The target is the bacterial ribonuclease VapC.

Target sequence: MILLDTSLLIDCLTGPKRSAPAVRRAIEQGERIVLCTLVLYEWLRGPRTPAELLAQEALFPRNSALDFGPEEAATAARLYRAVPRSRGRELDLAIAATAISMDARLWTLNQEDFRDVPELHLESPH

Starting nanobody, numbered sequentially along the chain: EVQLLESGGGEVQPGGSLRLSCAASGFTFSRAAMSWYRQAPGKQREWVSVISTGGVTWYAESVKGRFTISRDNAKNTLYLQMSSLRAEDTAVYYCTSIHFYPGSRFAWEEYWGQGTLVTVKP

This is the structural model for those sequences.
């Protein structure tokens, strides 16, 4: 299972869509690719076009998005105490906690923002 | 061959209501997603609302709670019900159709109607 963070989702479906070939290849290889509700929130509050919203729903439906529940909250709190400079990183740590809870591999363009997070399976989408 | 024809525009007082229609032809209506855009005088075109082939809807924040998009696949018609209209809603409203290429959800084409003018009096 692959969880896309917001940076990867934007780079997949907007502008030049530079991450689209990698995500397409992973789907064709049988990988399950999902969003979490926190990534969906960041996506929906941004400047999306109708076609981008439709592409996101067709590829990564909201009803398949991973929830942020009590287990994820506990994990996110533990990560917050474990990483340096955790203030201002609350949303990224909650996304990471969701990936950890679901045993998902996190794909992101911002690898440096996650590299110090323990237990996280962090990958590059190349 | 794709044709989109908007209607139902006109003048309305602030707080009033209008219903826009878009008659579609030249494609299988139920297989295309549909949207509304608007362009106010001197401004960039902006999206208003979108409805998927499955009937899921999205709205721009500026119109949420006031506008309702709907489609009638039997009549090949897209609708925009507008209520609580404000002066800033004055624009030409465009119907669009969004066609994803077969076997790809990363690529699509869009087609546009000619637009219908909505004027909300000051």
């Amino acid at each position: 299972m692959i969880l896309l963070d917001t940076s990867l989702l934007i780079d997949c479906l907007t502008g030049p869509k530079r991450s689209a070939p990698a995500v397409r290849r992973a789907i064709e290889q049988g990988e399950r690719i999902v969003l979490c509700t926190l990534v969906l929130y960041e996506w929906l509050r941004g400047p999306r076009t109708p076609a981008e919203l439709l592409a996101q729903e067709a590829l990564f439906p909201r009803n398949s998005a991973l929830d942020f529940g009590p287990e994820e909250a506990a994990t996110a709190a533990r990560l917050y105490r474990a990483v340096p400079r955790s203030r201002g990183r609350e949303l990224d740590l909650a996304i990471a906690a969701t990936a950890i809870s679901m045993d998902a591999r996190l794909w992101t363009l911002n690898q440096e923002d996650f590299r110090d997070v323990p237990e996280l399976h962090l990958e590059s989408p190349h | 061959e794709v044709q989109l024809l908007e209607s139902g525009g006109g003048e309305v007082q602030p707080g009033g209501s209008l219903r826009l229609s878009c008659a579609a032809s030249g494609f299988t209506f139920s297989r295309a997603a549909m949207s509304w855009y608007r362009q106010a005088p001197g401004k960039q075109r902006e999206w208003v609302s979108v409805i998927s082939t499955g009937g899921v809807t999205w709205y721009a924040e500026s119109v949420k709670g006031r506008f309702t998009i709907s489609r009638d696949n039997a009549k090949n018609t897209l609708y925009l019900q507008m209520s609580s209209l404000r002066a800033e809603d004055t624009a030409v409203y465009y119907c669009t159709s969004i066609h994803f290429y077969p076997g790809s959800r990363f690529a699509w084409e869009e087609y546009w109607g000619q637009g219908t003018l909505v004027t909300v009096k000051p």

All structures and outcomes described here were predicted by computation, and none was measured in an experiment.

The first variant put tyrosine in place of Phe106, in the nanobody's CDR3, and its predicted affinity was lower than that of the starting design. The phenylalanine had nestled among the target's Cys12, Leu13, Ala20, Val23, Arg24 and Leu59, with a backbone hydrogen bond to Lys17. The variant could not be placed reliably on the target. Tyrosine adds only a hydroxyl, but this largely nonpolar pocket may have offered it neither room nor a partner.

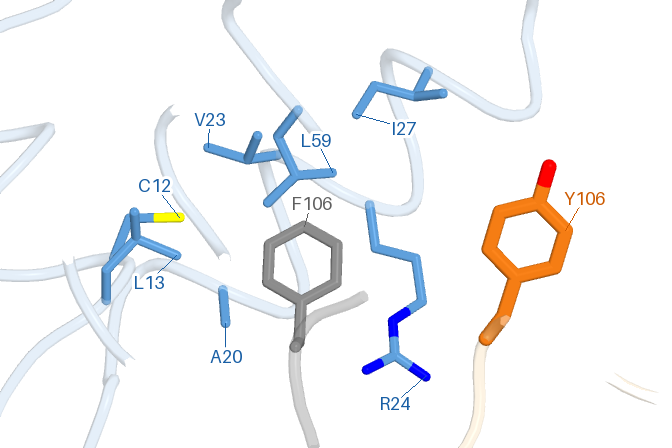
Tyrosine (orange) in place of Phe106 (gray), overlaid on the earlier pose, with target residues including Leu13, Val23 and Leu59 in blue. The close-ups each come from a single predicted structure, whose polar contacts are dashed; the text counts only contacts that most of the models share.

Methionine in place of Trp108, also in CDR3, was predicted to weaken binding. The tryptophan had rested against Lys17, Ala51 and Ala55 of the target, and without it the modelled complex was uncertain. Methionine is hydrophobic too, but a thin, flexible chain is probably a poor substitute for a broad, rigid ring.

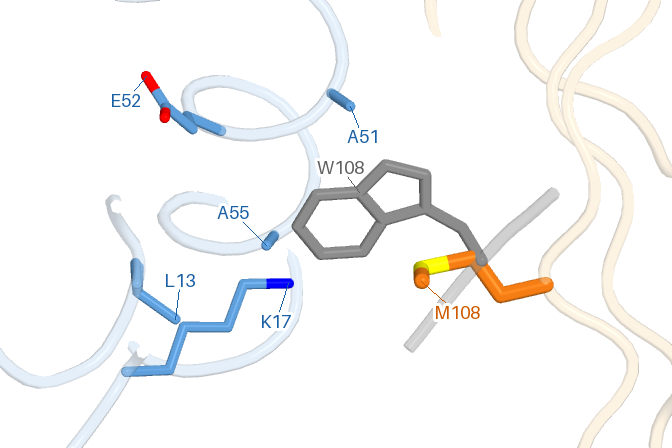
Methionine in place of Trp108, laid onto the earlier pose beside the target's Lys17, Ala51 and Ala55.

With serine in place of Phe106, predicted affinity was lower. No dependable binding arrangement emerged, so there were no new contacts to inspect. A small, polar side chain would presumably leave empty most of the space that the ring had filled between the target's Leu13, Val23 and Leu59.

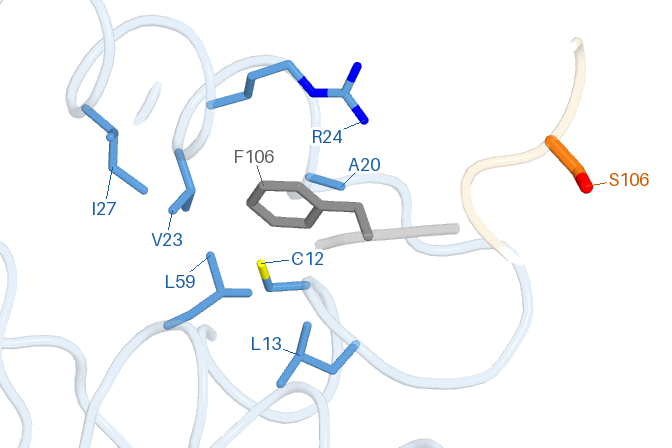
Serine in place of Phe106, superimposed on the earlier pose among the target's Leu13, Ala20, Val23 and Leu59.

Leucine in place of Ile98, in CDR3, lowered predicted affinity. The isoleucine had touched Pro50, Ala51 and Leu54 on a target helix, whereas the variant's position on the target was unclear. The two side chains have the same size and similar hydrophobicity but branch at different carbons, which suggests that shape mattered here.

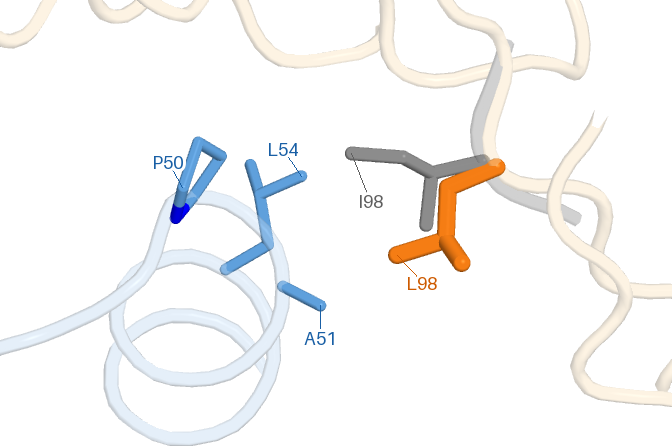
Leucine in place of Ile98, overlaid on the earlier pose with the target's Pro50, Ala51 and Leu54.

A variant with glutamine in place of Ile98 was expected to bind more weakly, and the starting sequence remained the working design. The prediction gave no trustworthy complex. Glutamine's amide needs hydrogen-bond partners, which the side chains of the target's Pro50, Ala51 and Leu54 cannot supply, so burying it there was probably costly.

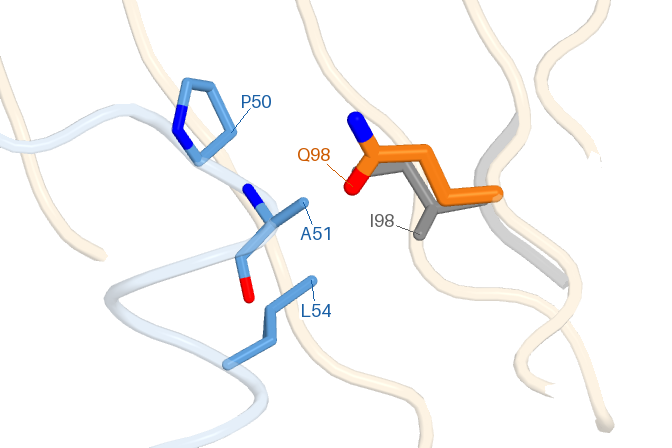
Glutamine in place of Ile98, laid onto the earlier pose near the target's Pro50, Ala51 and Leu54.

In CDR2, tyrosine in place of Val50 was predicted to weaken binding. The nanobody's compact valine had sat against the target's Pro50 and Leu54. The variant had no well-defined placement, but one plausible reading is that a large ring could not fit where the two proteins came so close.

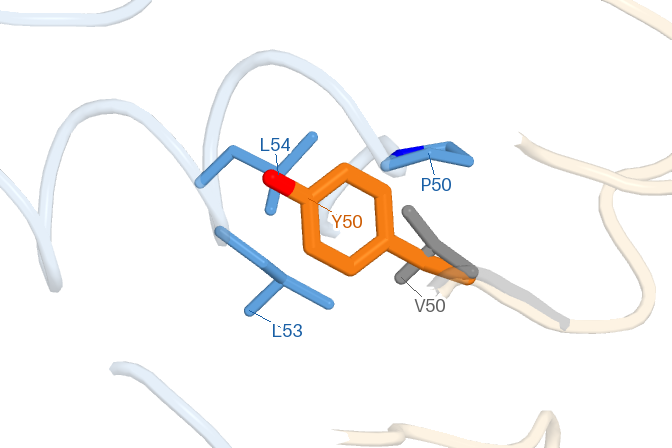
Tyrosine in place of the nanobody's Val50, superimposed on the earlier pose with the target's Pro50, Leu53 and Leu54.

Alanine in place of Arg105, in CDR3, gave much higher predicted affinity, and this variant became the working design. Arginine had touched the target's Ala58 and Leu59, while alanine kept only the contact with Leu59, so contacts alone did not explain the gain. The arginine had formed no salt bridge with the target, and it may have been costly to hold a long, charged chain against a nonpolar patch.

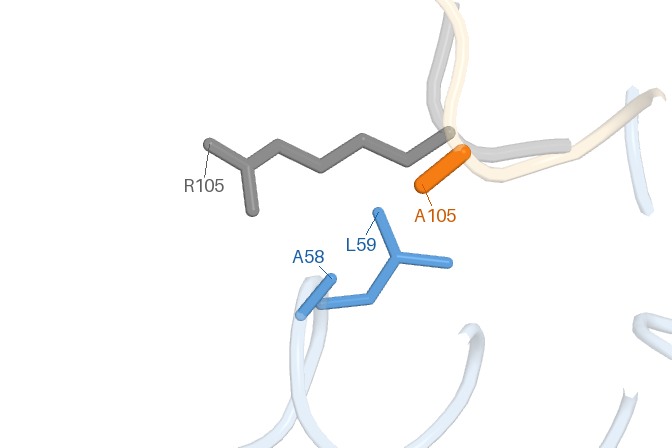
Alanine in place of Arg105, beside the target's Ala58 and Leu59.

Aspartate in place of Ala107 was predicted to strengthen binding, and it joined Ala105 in the working design. The alanine at this CDR3 position had made no consistent contact with the target. Aspartate formed a salt bridge with the target's Arg24, a residue that also bordered the pocket holding the nanobody's Phe106. Pairing opposite charges at the rim of a hydrophobic contact was the likely source of the gain.

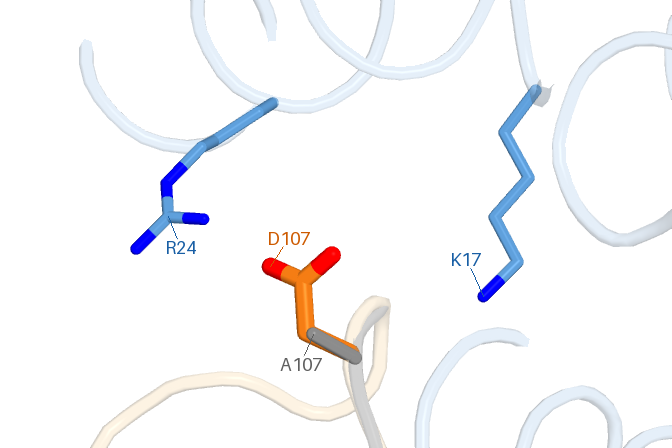
Aspartate in place of Ala107, with the target's Lys17 and Arg24.

With lysine in place of Phe106, predicted affinity fell far below that of the working design. The phenylalanine had occupied its usual pocket, here reaching the target's Ile27 as well, and the lysine variant could not be positioned with any certainty. Lysine has a hydrocarbon stem, but its charged tip would probably be unwelcome among nonpolar side chains and close to the target's Arg24.

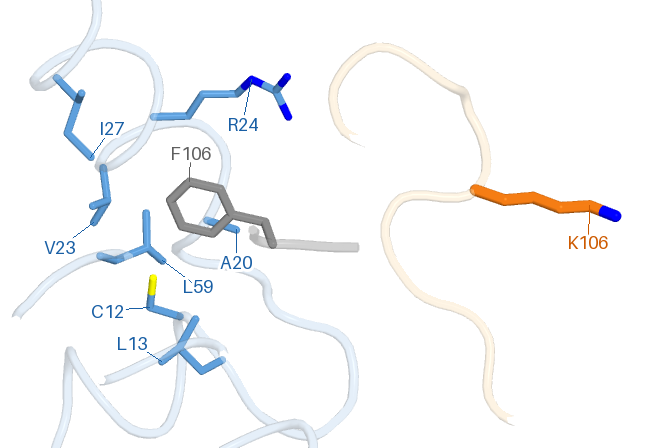
Lysine in place of Phe106, overlaid on the earlier pose among the target's Leu13, Val23, Arg24, Ile27 and Leu59.

Serine in place of Trp108 was predicted to weaken binding greatly. In the working design, tryptophan spanned the target's Lys17, Ala51, Glu52 and Ala55, whereas serine held no lasting contact. Elsewhere, the nanobody's Ser35 and Tyr37 came away from the target's Pro50, and framework residue Trp47 lost its hydrogen bond to the target backbone at Arg48. New contacts with the target's Leu53, Leu54 and Ala58 apparently could not make up for the missing ring.

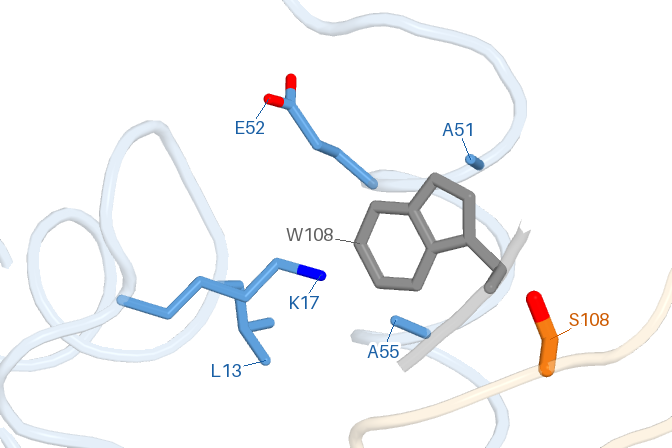
Serine in place of Trp108, shown with the target's Lys17, Ala51, Glu52 and Ala55.

Predicted affinity was much lower with tryptophan in place of Val50. The valine's contacts with the target's Pro50 and Leu54 gave way to a complex too uncertain to interpret. As with tyrosine at this position, the likeliest explanation was too much bulk for a tight space.

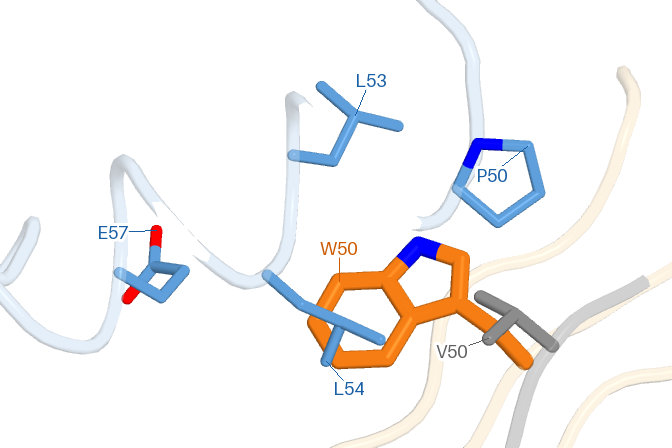
Tryptophan in place of the nanobody's Val50, near the target's Pro50, Leu53, Leu54 and Glu57.

Tyrosine in place of Trp108 sharply lowered predicted affinity. It still touched the target's Ala51, but no longer Lys17, Glu52 or Ala55. The nanobody's Ala33 and Trp58 picked up contacts with the target's Leu54 and Leu53, respectively, without rescuing the variant. Being aromatic was evidently not enough, and the site seemed to need the full reach of tryptophan's fused rings.

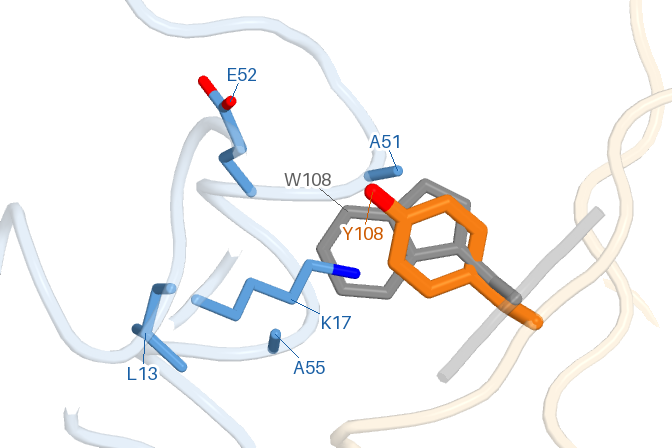
Tyrosine in place of Trp108, alongside the target's Lys17, Ala51, Glu52 and Ala55.

In CDR1, glycine in place of Ala33 was predicted to strengthen binding, and the replacement was carried into the working design. Both residues only grazed the target's Leu54, so the visible changes lay elsewhere. The nanobody's Val56 gained a contact with the target's Glu57, and its Trp58 gained one with Leu53, while its Ile98 traded the target's Pro50 for Leu54. Removing a methyl group may have let the neighbouring side chains settle better against the helix.

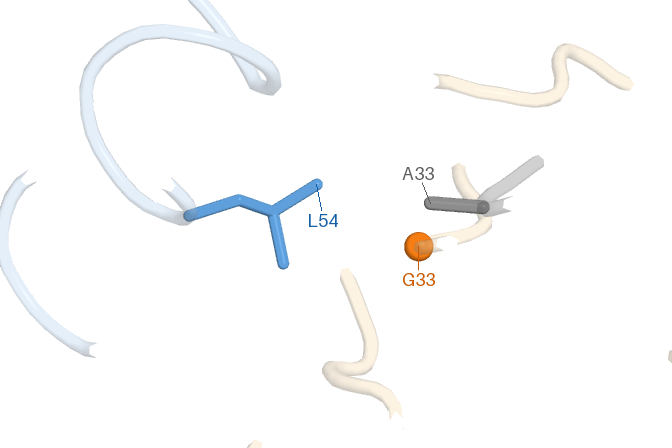
Glycine in place of Ala33, next to the target's Leu54.

Tyrosine in place of Ala105 left predicted affinity about the same, so the working design kept alanine. The ring retained the contact with the target's Leu59 and added Ala58, as arginine had once done. Touching more of the target brought no clear benefit. Since a large residue was tolerated, arginine's drawback was probably its charge or flexibility more than its size.

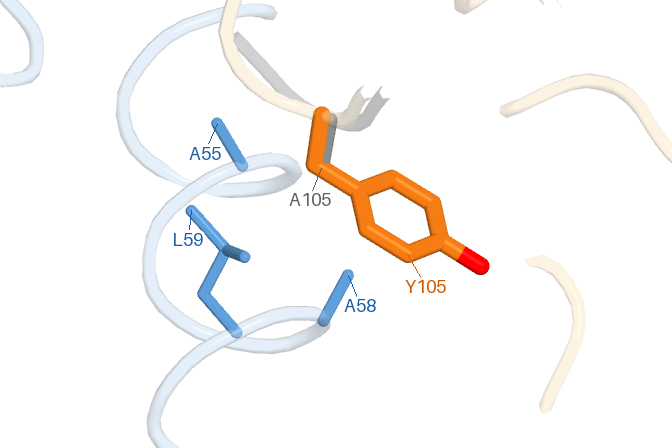
Tyrosine in place of Ala105, with the target's Ala55, Ala58 and Leu59.

A variant carrying valine in place of Trp108 had lower predicted affinity. Of the tryptophan's partners on the target, valine reached only Ala51. The nanobody's Ile98 and Phe100 gained contacts along the helix, but its Ser35 lost the target's Pro50, and its Trp47 lost both Leu53 and the hydrogen bond to Arg48. Like the other replacements at 108, valine probably covered too little surface.

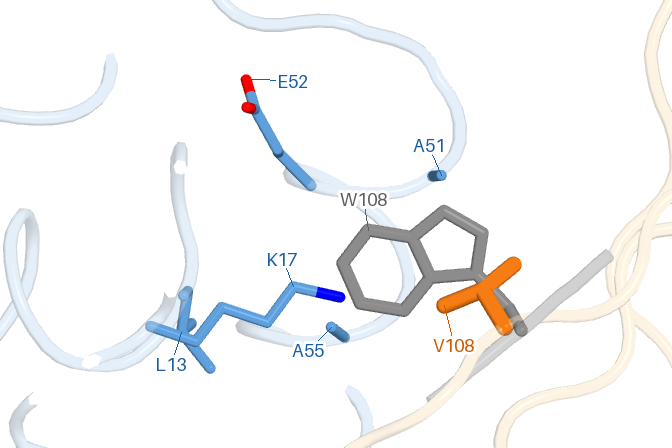
Valine in place of Trp108, near the target's Lys17, Ala51, Glu52 and Ala55.

Leucine in place of Ser52, in CDR2, was predicted to weaken binding substantially. Serine had only brushed the target's Leu54, and leucine made a fuller contact with it. However, the nanobody's Trp58 lost that same Leu54, its Val56 parted from the target's Glu57, and its Trp47 lost the hydrogen bond to Arg48, although its Ile98 regained Pro50. The larger side chain seems to have won its contact by displacing its neighbours.

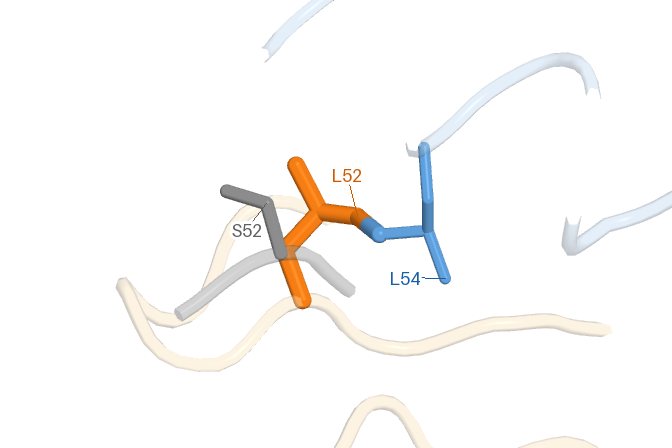
Leucine in place of Ser52, beside the target's Leu54.

With isoleucine in place of Val50, predicted affinity was much lower. Isoleucine kept the target's Pro50 and Leu54 and added Leu53, and contacts appeared elsewhere with the target's Glu57, Ala58 and Arg62. Yet the nanobody's Ser35 and Tyr37 both lost Pro50, and the hydrogen bond from its Trp47 to the target's Arg48 disappeared. One extra carbon may have been enough to lever the nanobody off that end of the helix.

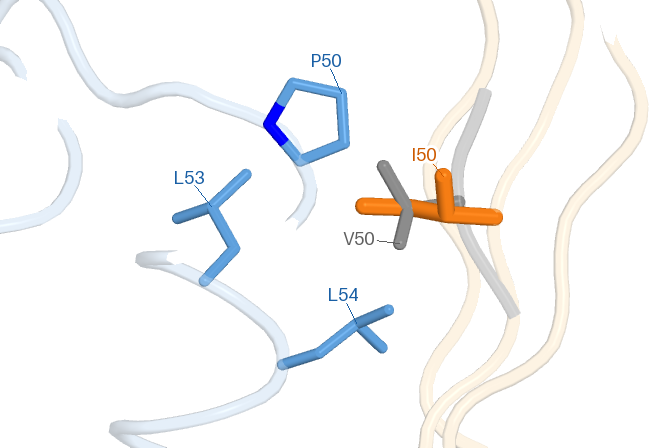
Isoleucine in place of the nanobody's Val50, with the target's Pro50, Leu53 and Leu54.

Proline in place of Ala105 made no appreciable difference to predicted affinity, and the working design stayed as it was. Like alanine, proline lay against the target's Leu59. Its ring restricts the backbone, but this part of CDR3 appeared to accept the constraint without profiting from it.

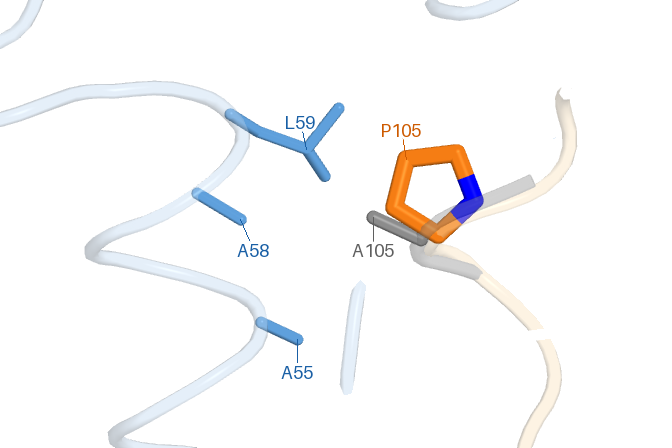
Proline in place of Ala105, near the target's Ala55, Ala58 and Leu59.

The best design in the series combined glycine in place of Ala33, alanine in place of Arg105 and aspartate in place of Ala107. Its predicted affinity was much higher than that of the starting nanobody, and its interface was modelled with confidence.

Final sequence: EVQLLESGGGEVQPGGSLRLSCAASGFTFSRAGMSWYRQAPGKQREWVSVISTGGVTWYAESVKGRFTISRDNAKNTLYLQMSSLRAEDTAVYYCTSIHFYPGSAFDWEEYWGQGTLVTVKP

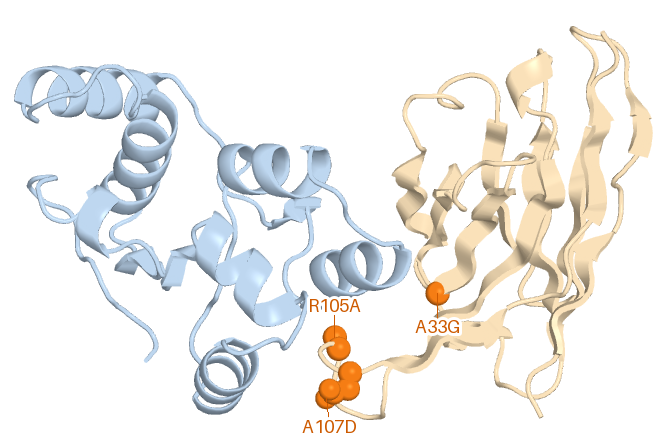
The whole final complex, with VapC in pale blue, the nanobody in pale orange and its changed positions 33, 105 and 107 as orange spheres.

For this target, the predictions favored a binder with Phe106 in the nonpolar pocket around VapC's Leu13, Ala20, Val23 and Leu59, and with Trp108 stretching from VapC's Lys17 to Ala51, Glu52 and Ala55. Every replacement tried at either position lowered predicted affinity, even aromatic tyrosine.

Along the target helix bearing Pro50 and Leu54, they favored a close fit: valine at nanobody position 50, isoleucine at 98, and small residues at 33 and 52, with glycine ahead of alanine and serine far ahead of leucine. The nanobody's Ser35, Tyr37, Trp47, Val56, Thr57, Trp58 and Phe100 completed the interface, though no alternatives to them were tested. At 105, uncharged alanine, tyrosine and proline served about equally well. At 107, aspartate was preferred to alanine, plausibly for its attraction to the target's Arg24, although that salt bridge was not among the final model's steady contacts.

The changes to avoid, by these predictions, were polar or charged groups at nanobody position 106, smaller side chains at 108, a different shape or polarity at 98, arginine at 105, and extra bulk at 50 or 52, even when that bulk made new contacts of its own.